# Substitutions in a helical minibinder against Syd

The target was the SecY-interacting protein Syd from Undibacterium, possibly a single domain of it.

Target sequence: MNPINDDKIIDHYPKNHEMKTIAELLLASLERQANVEKIEYIPEWPSPCAILPVDNEGLVAWHPVAIEGDTAFSALDLRPEIAEFFTSYFGRPIYANHSGEECTIYASWNQDELKSAANNVQLMLQEDAPICIATTNSDFYFGVCNTTGTVWLCEPGYPPMRQVAESLQTFLSED

Starting binder: SEEVRRELIKALIDLTAFADRIAEPIEKAARRSGSSGSAAVRILRSYFKFYITFIIYLIRKLEKE

Structure prediction before any mutation:
């Protein structure tokens, strides 16, 4: 009984909530940030995320909005989780920490930003470079290798420095 | 190479167009709000950082050629 109980590593076995989708992880992070801030109303930079009316201080609330329909990402040969990352929600870039390092996770504010992201991702893919999903306070970025799905700390234009996560799902699950 | 040079010039033009369209309205809105910690300014800075990271990639690639 005791050896079997000790060898039965039930606490190490993955649970179903560790299988959260990229969309679920992003929505949680976006909603957390939306709940603590309002944004100046910028009519020149419209977003589906903005919630009218404008308040007495010139601010609007915002909320993530599901991206619907085809995008420029549909033509790219991306891993499903990378495509899901860019195409699940409109929002704003998300302030986060990964292993004590401050970073900003990409999110498209509107269709114009989504198209710009697709153009940048297309070039990274053609160059077989890790695809940028977050920036840091330095020149380094976090990129996802499209071949393996692993997440790396990267310096632009150099080989990836070190792996920081086994998957994008794991990366987004940290804090 | 000529392709990398062309992509860099395009990226710089796109960044300049983005800045011309968006940065001035955001700066004006931040002044009207009276907030030194403008959310719009922080969002703008985040996008500049994403676009500059890509430009640095292209510059480094051109230097190796």
């Amino acid at each position: 009984m005791n050896p079997i109980n000790d060898d039965k590593i039930i606490d190490h076995y993955p649970k179903n909530h560790e299988m959260k989708t990229i969309a679920e992880l992003l929505l949680a992070s976006l909603e957390r940030q939306a709940n603590v801030e309002k944004i100046e109303y910028i009519p020149e930079w419209p977003s589906p995320c903005a919630i009218l009316p404008v308040d007495n201080e010139g601010l609007v609330a915002w909320h993530p909005v599901a991206i619907e329909g085809d995008t420029a990402f549909s033509a790219l040969d991306l891993r499903p989780e990378i495509a899901e990352f860019f195409t699940s929600y409109f929002g704003r870039p998300i302030y986060a920490n990964h292993s004590g390092e401050e970073c900003t996770i990409y999110a498209s504010w509107n269709q114009d930003e989504l198209k710009s992201a697709a153009n940048n991702v297309q070039l990274m893919l053609q160059e077989d470079a890790p695809i940028c999903i977050a920036t840091t306070n330095s020149d380094f970025y976090f990129g996802v290798c499209n071949t393996t799905g692993t997440v790396w700390l990267c310096e632009p234009g150099y080989p990836p420095m070190r792996q920081v996560a086994e998957s994008l799902q794991t990366f987004l699950s940290e804090d | 190479s000529e392709e990398v040079r062309r992509e860099l010039i395009k990226a710089l033009i796109d960044l300049t167009a983005f800045a011309d369209r968006i940065a001035e309205p955001i700066e004006k809105a931040a002044r009207r709000s009276g907030s030194s910690g403008s959310a719009a300014v922080r969002i703008l800075r985040s996008y500049f950082k994403f676009y500059i990271t890509f430009i640095i990639y292209l510059i480094r690639k051109l230097e190796k050629e």

The 65-residue starting design had two helices joined by a loop. Helix 1 lay against Syd's Ile42, Glu44 and Trp45, and the loop hydrogen-bonded to Syd's Glu40. Helix 2 made most of the contacts, running from the target's Ile39 past Pro93 and Tyr106 to Leu123, Glu127 and the Pro156 loop.

All structures and outcomes here were computational predictions, not experimental measurements. In each round a script made substitutions in the parent sequence, the best design up to that point, and the variant was compared with that parent.

## Round 1

The substitutions were Ile22 to Tyr, Lys49 to Thr and Leu58 to Trp. Ile22 had rested on Syd's Trp45, Lys49 on Thr135 with a hydrogen bond to the Thr136 backbone, and Leu58 on Leu123.

The variant ranked far lower and could not be placed reliably. The larger rings may have crowded the interface, or threonine may have fallen short of the backbone.

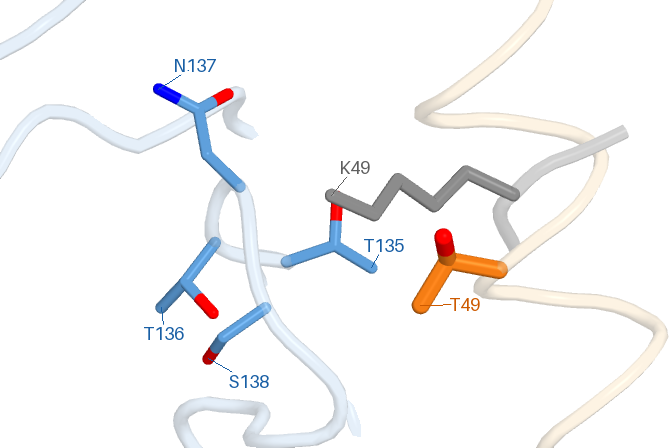
Lys49 to Thr near Syd's Thr135 and Thr136, with the old side chain gray, the new one orange and target residues blue. Only one of the repeated predictions is pictured each time, with dashes for its possible hydrogen bonds; some don't hold up in repeat predictions, and the text doesn't count them.

## Round 2

Ser33 to Ala came with Tyr47 to Ser. Ser33 had hydrogen-bonded to Syd's Glu40. Tyr47 had sat among the target's Trp45, Pro93, Tyr106, Trp109 and Glu113, bonding to the backbone of Ala107 and Trp109.

The calculation strongly disfavored the pair and gave no dependable complex. Serine probably left the tyrosine's pocket empty without offering anything in exchange.

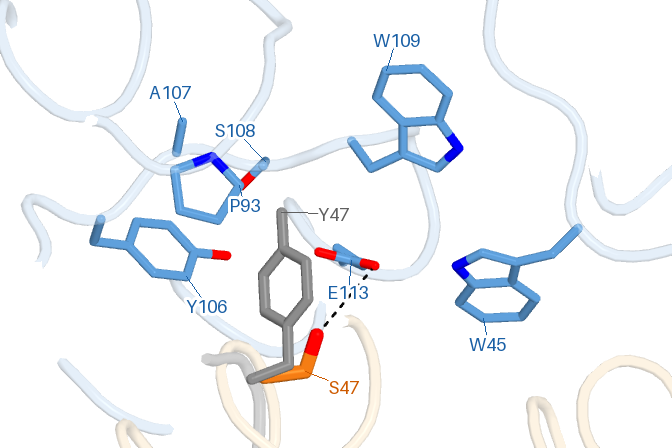
Tyr47 to Ser among Syd's Trp45, Pro93, Tyr106, Trp109 and Glu113.

## Round 3

This round combined Ala39 to Leu, Ile56 to Pro and Tyr57 to Val. Ala39 had touched Syd's Ile39, and Ile56 its Pro156. Tyr57 had spanned the target's Met124, Glu127, Ala129, Pro156 and Gly157.

It ranked far lower, with the binder's position uncertain. Proline tends to break a helix and valine covers much less surface than tyrosine, so either could have contributed.

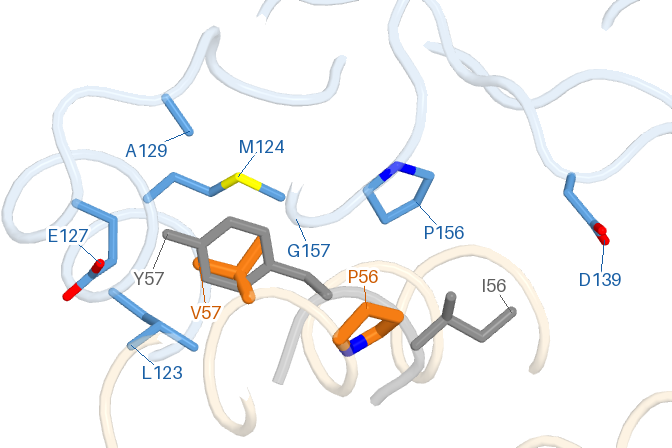
Tyr57 to Val and Ile56 to Pro beside Syd's Met124, Glu127 and Pro156.

## Round 4

Next came Phe50 to Asp and Arg60 to Trp. Phe50 had nestled against Syd's Pro93, Thr104, Tyr106, Cys132, Ala134 and Thr135. Arg60 had paired with the target's Glu155, bonded to the Pro156 backbone and leaned on Tyr158.

The variant was heavily disfavored, and no trustworthy arrangement emerged. A carboxylate likely suited this largely nonpolar patch poorly, and tryptophan cannot form a salt bridge.

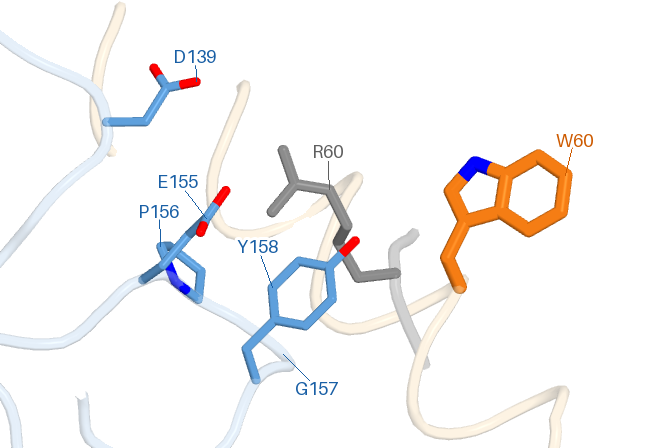
Arg60 to Trp, overlaid on the parent's pose, near Syd's Glu155, Pro156 and Tyr158.

## Round 5

The changes were Phe18 to Leu, Ala39 to Asn and Tyr51 to Asn. Phe18 had met Syd's Trp45 and Ala39 its Ile39, while Tyr51 had touched Ser116 and hydrogen-bonded to Glu113.

The ranking fell sharply. Leu18 and Asn39 kept their partners, Asn39 added a bond to Syd's Lys38 backbone, and Asn51 bonded to its Ser116 and Asn120. These bonds may not have repaid the loss of aromatic bulk.

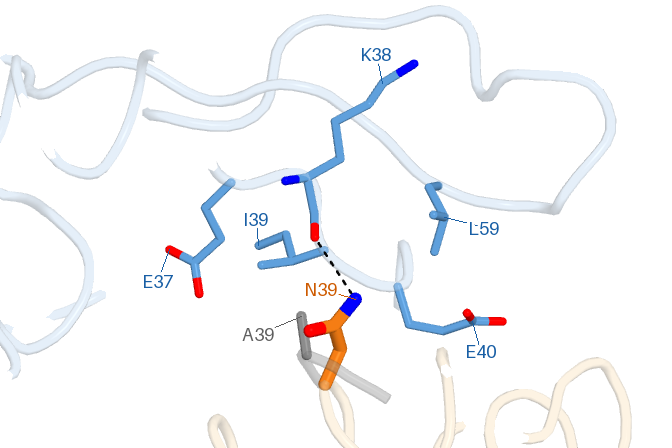
Ala39 to Asn beside Syd's Lys38, Ile39 and Glu40.

## Round 6

Ala39 to Gly, Ile56 to Phe and Tyr57 to Phe were tried together. The old residues had contacted Syd's Ile39, its Pro156, and the surface from Met124 across to Gly157, respectively.

The variant ranked about level, so the parent stayed. Gly39 made a backbone bond to Syd's Glu40, Phe56 still met Pro156, and Phe57 retained Met124, Glu127 and Ala129. The tyrosine hydroxyl therefore seemed dispensable here.

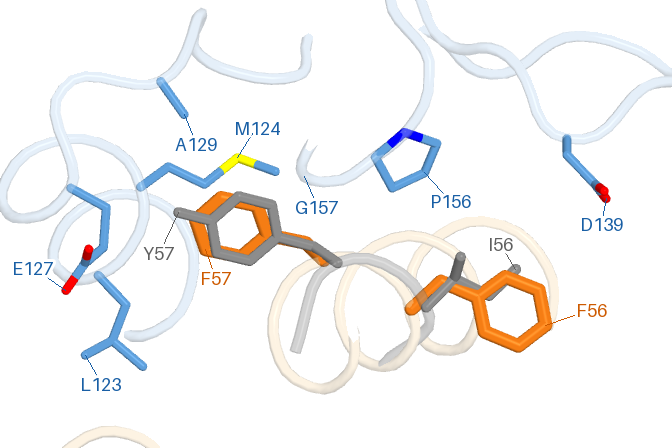
Tyr57 to Phe and Ile56 to Phe near Syd's Met124, Glu127, Ala129 and Pro156.

## Round 7

Ser46 to Trp accompanied Tyr47 to Phe. Both old residues had touched Syd's Pro93, and Tyr47 had also bonded to the backbone of Ala107 and Trp109.

This pair ranked far lower and lacked a credible docked structure. Tryptophan may have been too large for the serine's place, and phenylalanine gave up hydrogen bonding with no polar group to replace it.

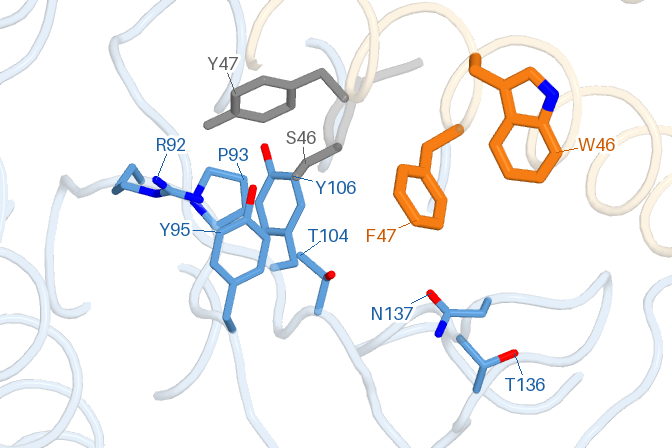
Tyr47 to Phe and Ser46 to Trp, overlaid on the parent's pose, near Syd's Arg92, Pro93 and Tyr106.

## Round 8

Lys49 to Thr was paired with Tyr57 to His. Lys49 had reached Syd's Thr135 and Thr136, and Tyr57 had lain between its Met124 and Pro156.

The calculation came out strongly against the variant and left its placement unresolved. Both variants carrying Thr49 had fared badly, although histidine, smaller and more polar than tyrosine, was also a plausible cause.

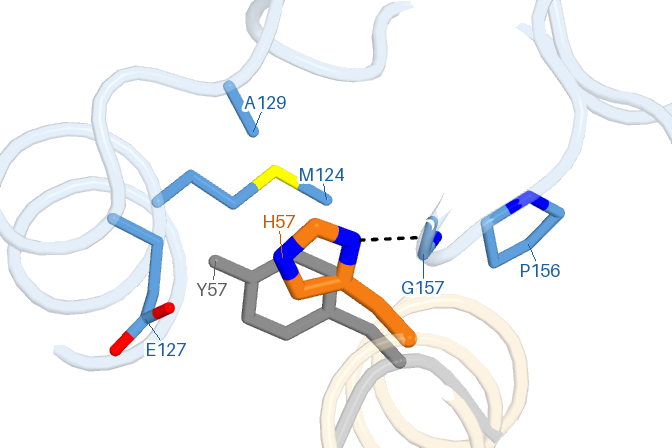
Tyr57 to His among Syd's Met124, Glu127, Ala129, Pro156 and Gly157.

## Round 9

The substitutions were Tyr47 to Glu and Phe54 to Leu. Tyr47 had occupied the pocket beside Syd's Glu113, and Phe54 had contacted its Asn120 and Leu123.

The result ranked far below the parent, without a reliable model of the complex. Glu47 may have been repelled by the target's Glu113, while leucine offered less surface than phenylalanine.

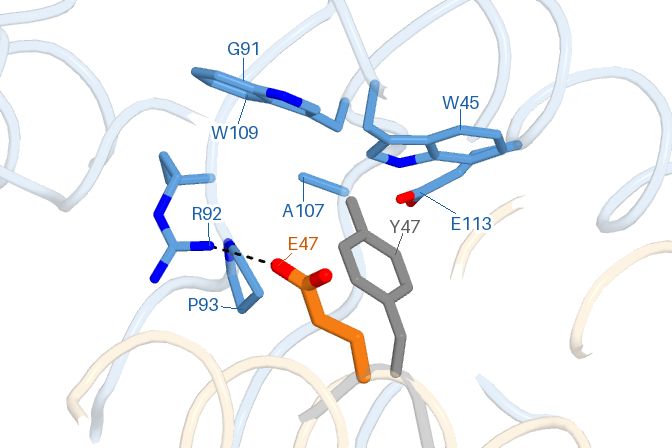
Tyr47 to Glu near Syd's Trp45, Arg92, Trp109 and Glu113.

## Round 10

This round made Val4 to Arg and Lys61 to Arg. Val4, early in helix 1, had no consistent target contact, while Lys61 had formed a salt bridge with Syd's Glu127.

The calculation favored the pair, which became the parent sequence. Arg61 kept the salt bridge and Arg4 added its own to the same glutamate. Engaging Glu127 from both helices probably steadied this end of the binder, though neither substitution was tested alone.

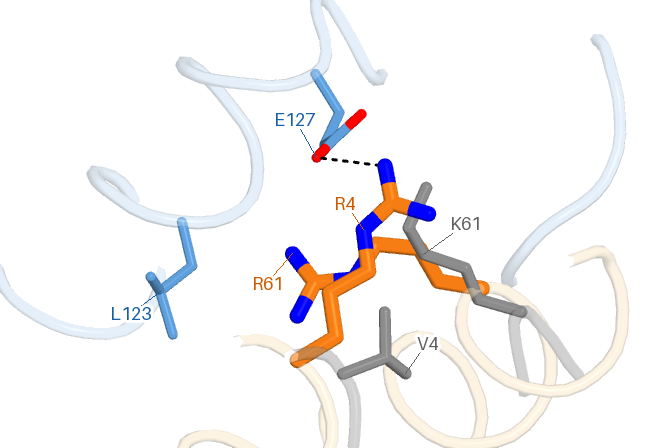
Lys61 to Arg and Val4 to Arg beside Syd's Leu123 and Glu127.

## Round 11

Tyr57 to Phe was combined with Lys64 to Gln. In this parent Tyr57 had touched Syd's Met124, Ala129 and Gly157, and Lys64 had bonded to the Gly157 backbone.

The ranking hardly moved, and the parent was retained. Phe57 lay against the target's Leu123, Met124, Glu127 and Ala129, and Gln64 preserved the backbone bond. Each replacement apparently kept the useful part of the old chemistry.

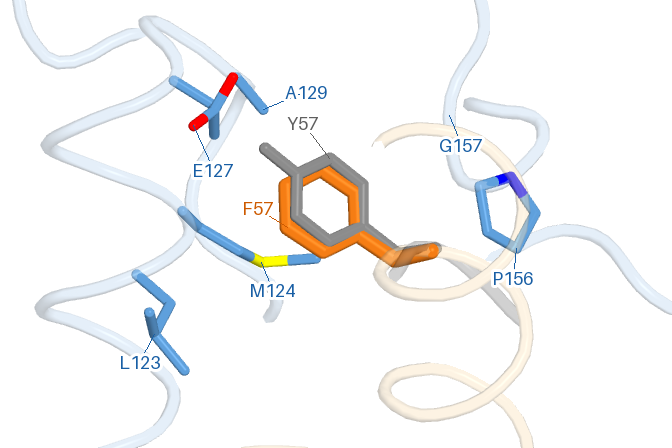
Tyr57 to Phe among Syd's Leu123, Met124, Glu127 and Ala129.

## Round 12

Here Ala11 to Tyr joined Lys64 to Gln. Ala11, in helix 1, had no lasting contact with Syd, and Lys64 had bonded to its Gly157 backbone.

The variant ranked lower. Tyr11 touched and hydrogen-bonded to Syd's Asn120, and Gln64 kept its bond. Binder Phe50 lost contact with the target's Ile105, and Arg61 stopped lying against Glu127, but the contacts did not clearly explain the decline.

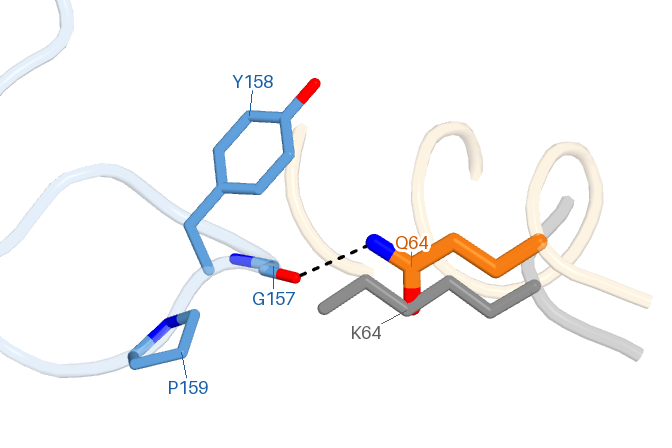
Lys64 to Gln beside Syd's Gly157, Tyr158 and Pro159.

## Round 13

Ala11 to Tyr was next tried with Ile56 to Thr. Ala11 had stood clear of the target, and Ile56 had rested on Syd's Pro156.

The calculation neither favored nor disfavored the pair, and it was not kept. Tyr11 only grazed Syd's Asn120, while Thr56 maintained the Pro156 contact. Together with round 6, this suggested that position 56 accepted side chains of quite different sizes.

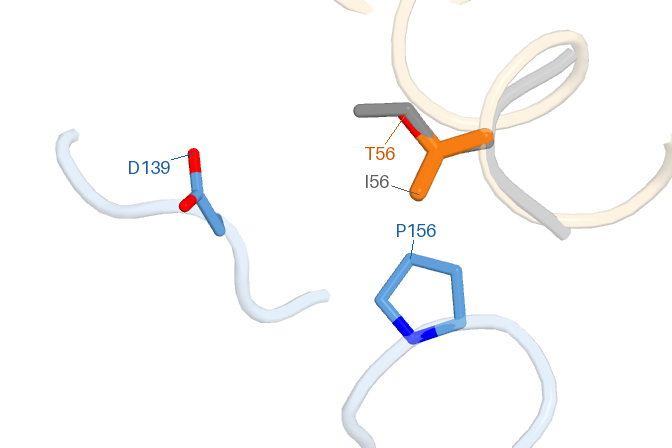
Ile56 to Thr near Syd's Asp139 and Pro156.

## Round 14

The changes were Arg4 to His and Ser33 to Thr. Arg4 had formed a salt bridge with Syd's Glu127, and Ser33 a hydrogen bond with its Glu40.

This variant was disfavored. Thr33 kept its bond and also touched Syd's Leu59, while His4 met Glu127 through a hydrogen bond and close contact. Trading a salt bridge for a mostly neutral imidazole was the likelier cost.

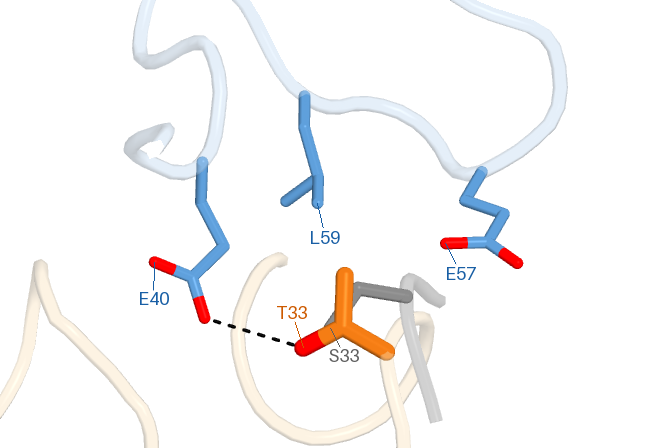
Ser33 to Thr near Syd's Glu40, Glu57 and Leu59.

## Round 15

This round brought Ala11 to Tyr, Ile43 to Asp and Tyr47 to Lys. Ala11 had lacked a stable partner, and Ile43 had touched Syd's Ile39, Trp45 and Arg92. Tyr47 had filled the pocket lined by the target's Trp45, Pro93, Tyr106, Trp109 and Glu113.

The variant ranked higher and became the parent sequence. Asp43 formed a salt bridge with Syd's Arg92, touched Pro93 and hydrogen-bonded to Tyr95. Lys47 paired with the target's Glu113, and Tyr11 lay along Asn119, Leu123 and Gln126, bonding to the last.

Complementary charges plausibly compensated for the lost ring, which serine or glutamate at position 47 could not have done with Glu113. Tyr11 had brought no gain in earlier combinations, and no single substitution could be credited.

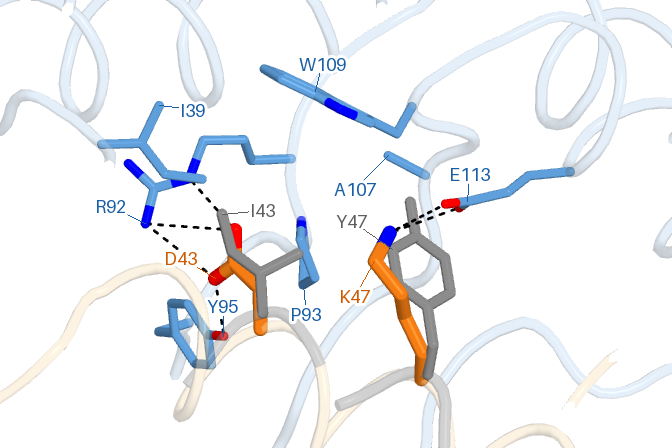
Tyr47 to Lys and Ile43 to Asp near Syd's Arg92, Pro93, Tyr95 and Glu113.

## Round 16

Ile22 to Tyr came with Ala39 to Pro. Ile22 had leaned on Syd's Trp45, and Ala39 on its Ile39.

The pair was strongly disfavored. Tyr22 reached the target's Glu44 as well as Trp45, and Pro39 touched Glu37 and Ile39. Far along helix 1, binder Arg4 lost Syd's Gln126 and Tyr11 lost Asn119, suggesting that the helix had shifted.

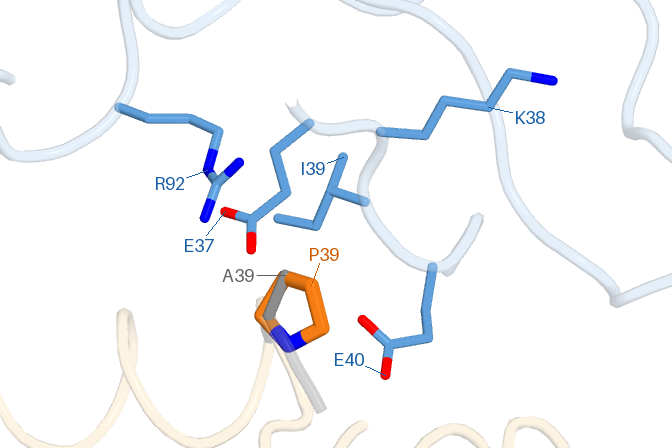
Ala39 to Pro beside Syd's Glu37, Lys38 and Ile39.

## Round 17

Ile22 to Tyr was now paired with Tyr57 to Phe. Ile22 had contacted Syd's Trp45, and Tyr57 had covered the Met124 and Pro156 surface while bonding to Glu127.

It ranked far lower. Tyr22 again spread over Syd's Glu44 and Trp45, and binder Arg4 and Tyr11 both lost their bonds to Gln126. Phe57 stayed in its site but lost Met124 and the Glu127 bond. Since Phe57 had been tolerated in earlier parents, displacement of helix 1 by Tyr22 seemed the likelier explanation.

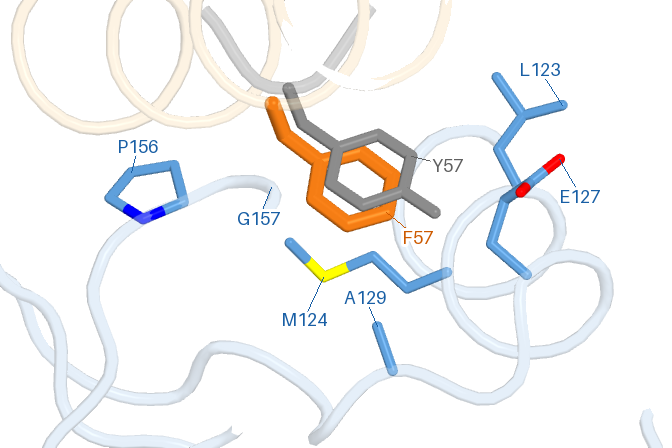
Tyr57 to Phe near Syd's Met124, Glu127, Ala129 and Pro156.

## Round 18

The substitutions were Ser38 to Pro, Tyr57 to Gln and Leu58 to Met. Ser38 had bonded to Syd's Glu40, Tyr57 had bridged its Met124, Glu127 and Pro156 region, and Leu58 had met Leu123.

The variant fell far below the parent in rank. Pro38 only brushed Syd's Glu40, and Met58 found no regular partner. Gln57 kept the target's Met124 and Pro156 and bonded to the Gly157 backbone, but lost Glu127 and Ala129. These losses probably added up.

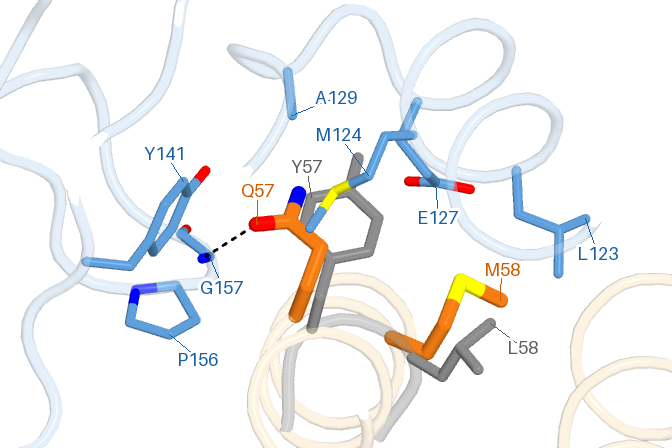
Tyr57 to Gln and Leu58 to Met near Syd's Leu123, Met124, Glu127 and Pro156.

## The best design and what Syd wants

The best design came from round 15 and carried Val4 to Arg, Ala11 to Tyr, Ile43 to Asp, Tyr47 to Lys and Lys61 to Arg. It ranked far higher than the start, with a confidently predicted interface.

Final binder: SEERRRELIKYLIDLTAFADRIAEPIEKAARRSGSSGSAAVRDLRSKFKFYITFIIYLIRRLEKE

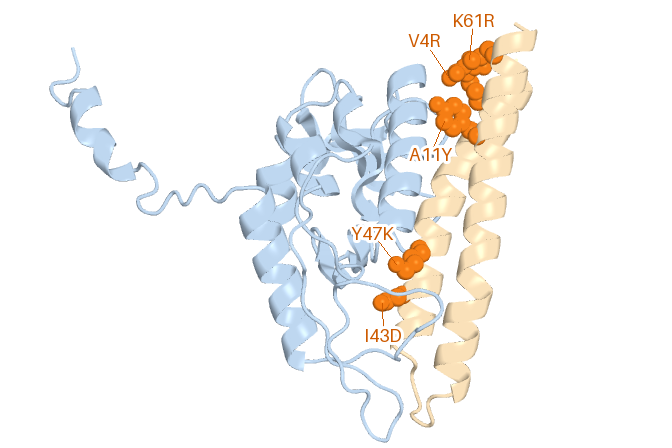
The final complex, with Syd pale blue, the binder pale orange and side chains that differ from the start as orange spheres.

The predictions favored a nonpolar face on helix 2, flanked by matched charges. Binder Phe50 covered Syd's Tyr106, Cys132 and Thr135, Phe54 met its Met124, and Leu58 its Leu123. Position 57 did best with tyrosine or phenylalanine.

Among the charges, the predictions favored arginines at binder positions 4 and 61 facing Syd's Glu127, and Asp43 and Lys47 together facing its Arg92 and Glu113. The design also kept Arg60 against the target's Glu155 and Lys49 reaching its Thr136 backbone. On helix 1, Phe18 and Ile22 lay on Syd's Trp45, with Tyr11 beside Gln126. Binder positions 56 and 64 appeared more forgiving.

The calculations argued against tyrosine at binder position 22, threonine at 49, acids at 47 or 50, small or polar replacements at 57, and proline at 38, 39 or 56. Every substitution was tested alongside others, so these preferences remain inferences, and whether any of the designs really binds is unknown.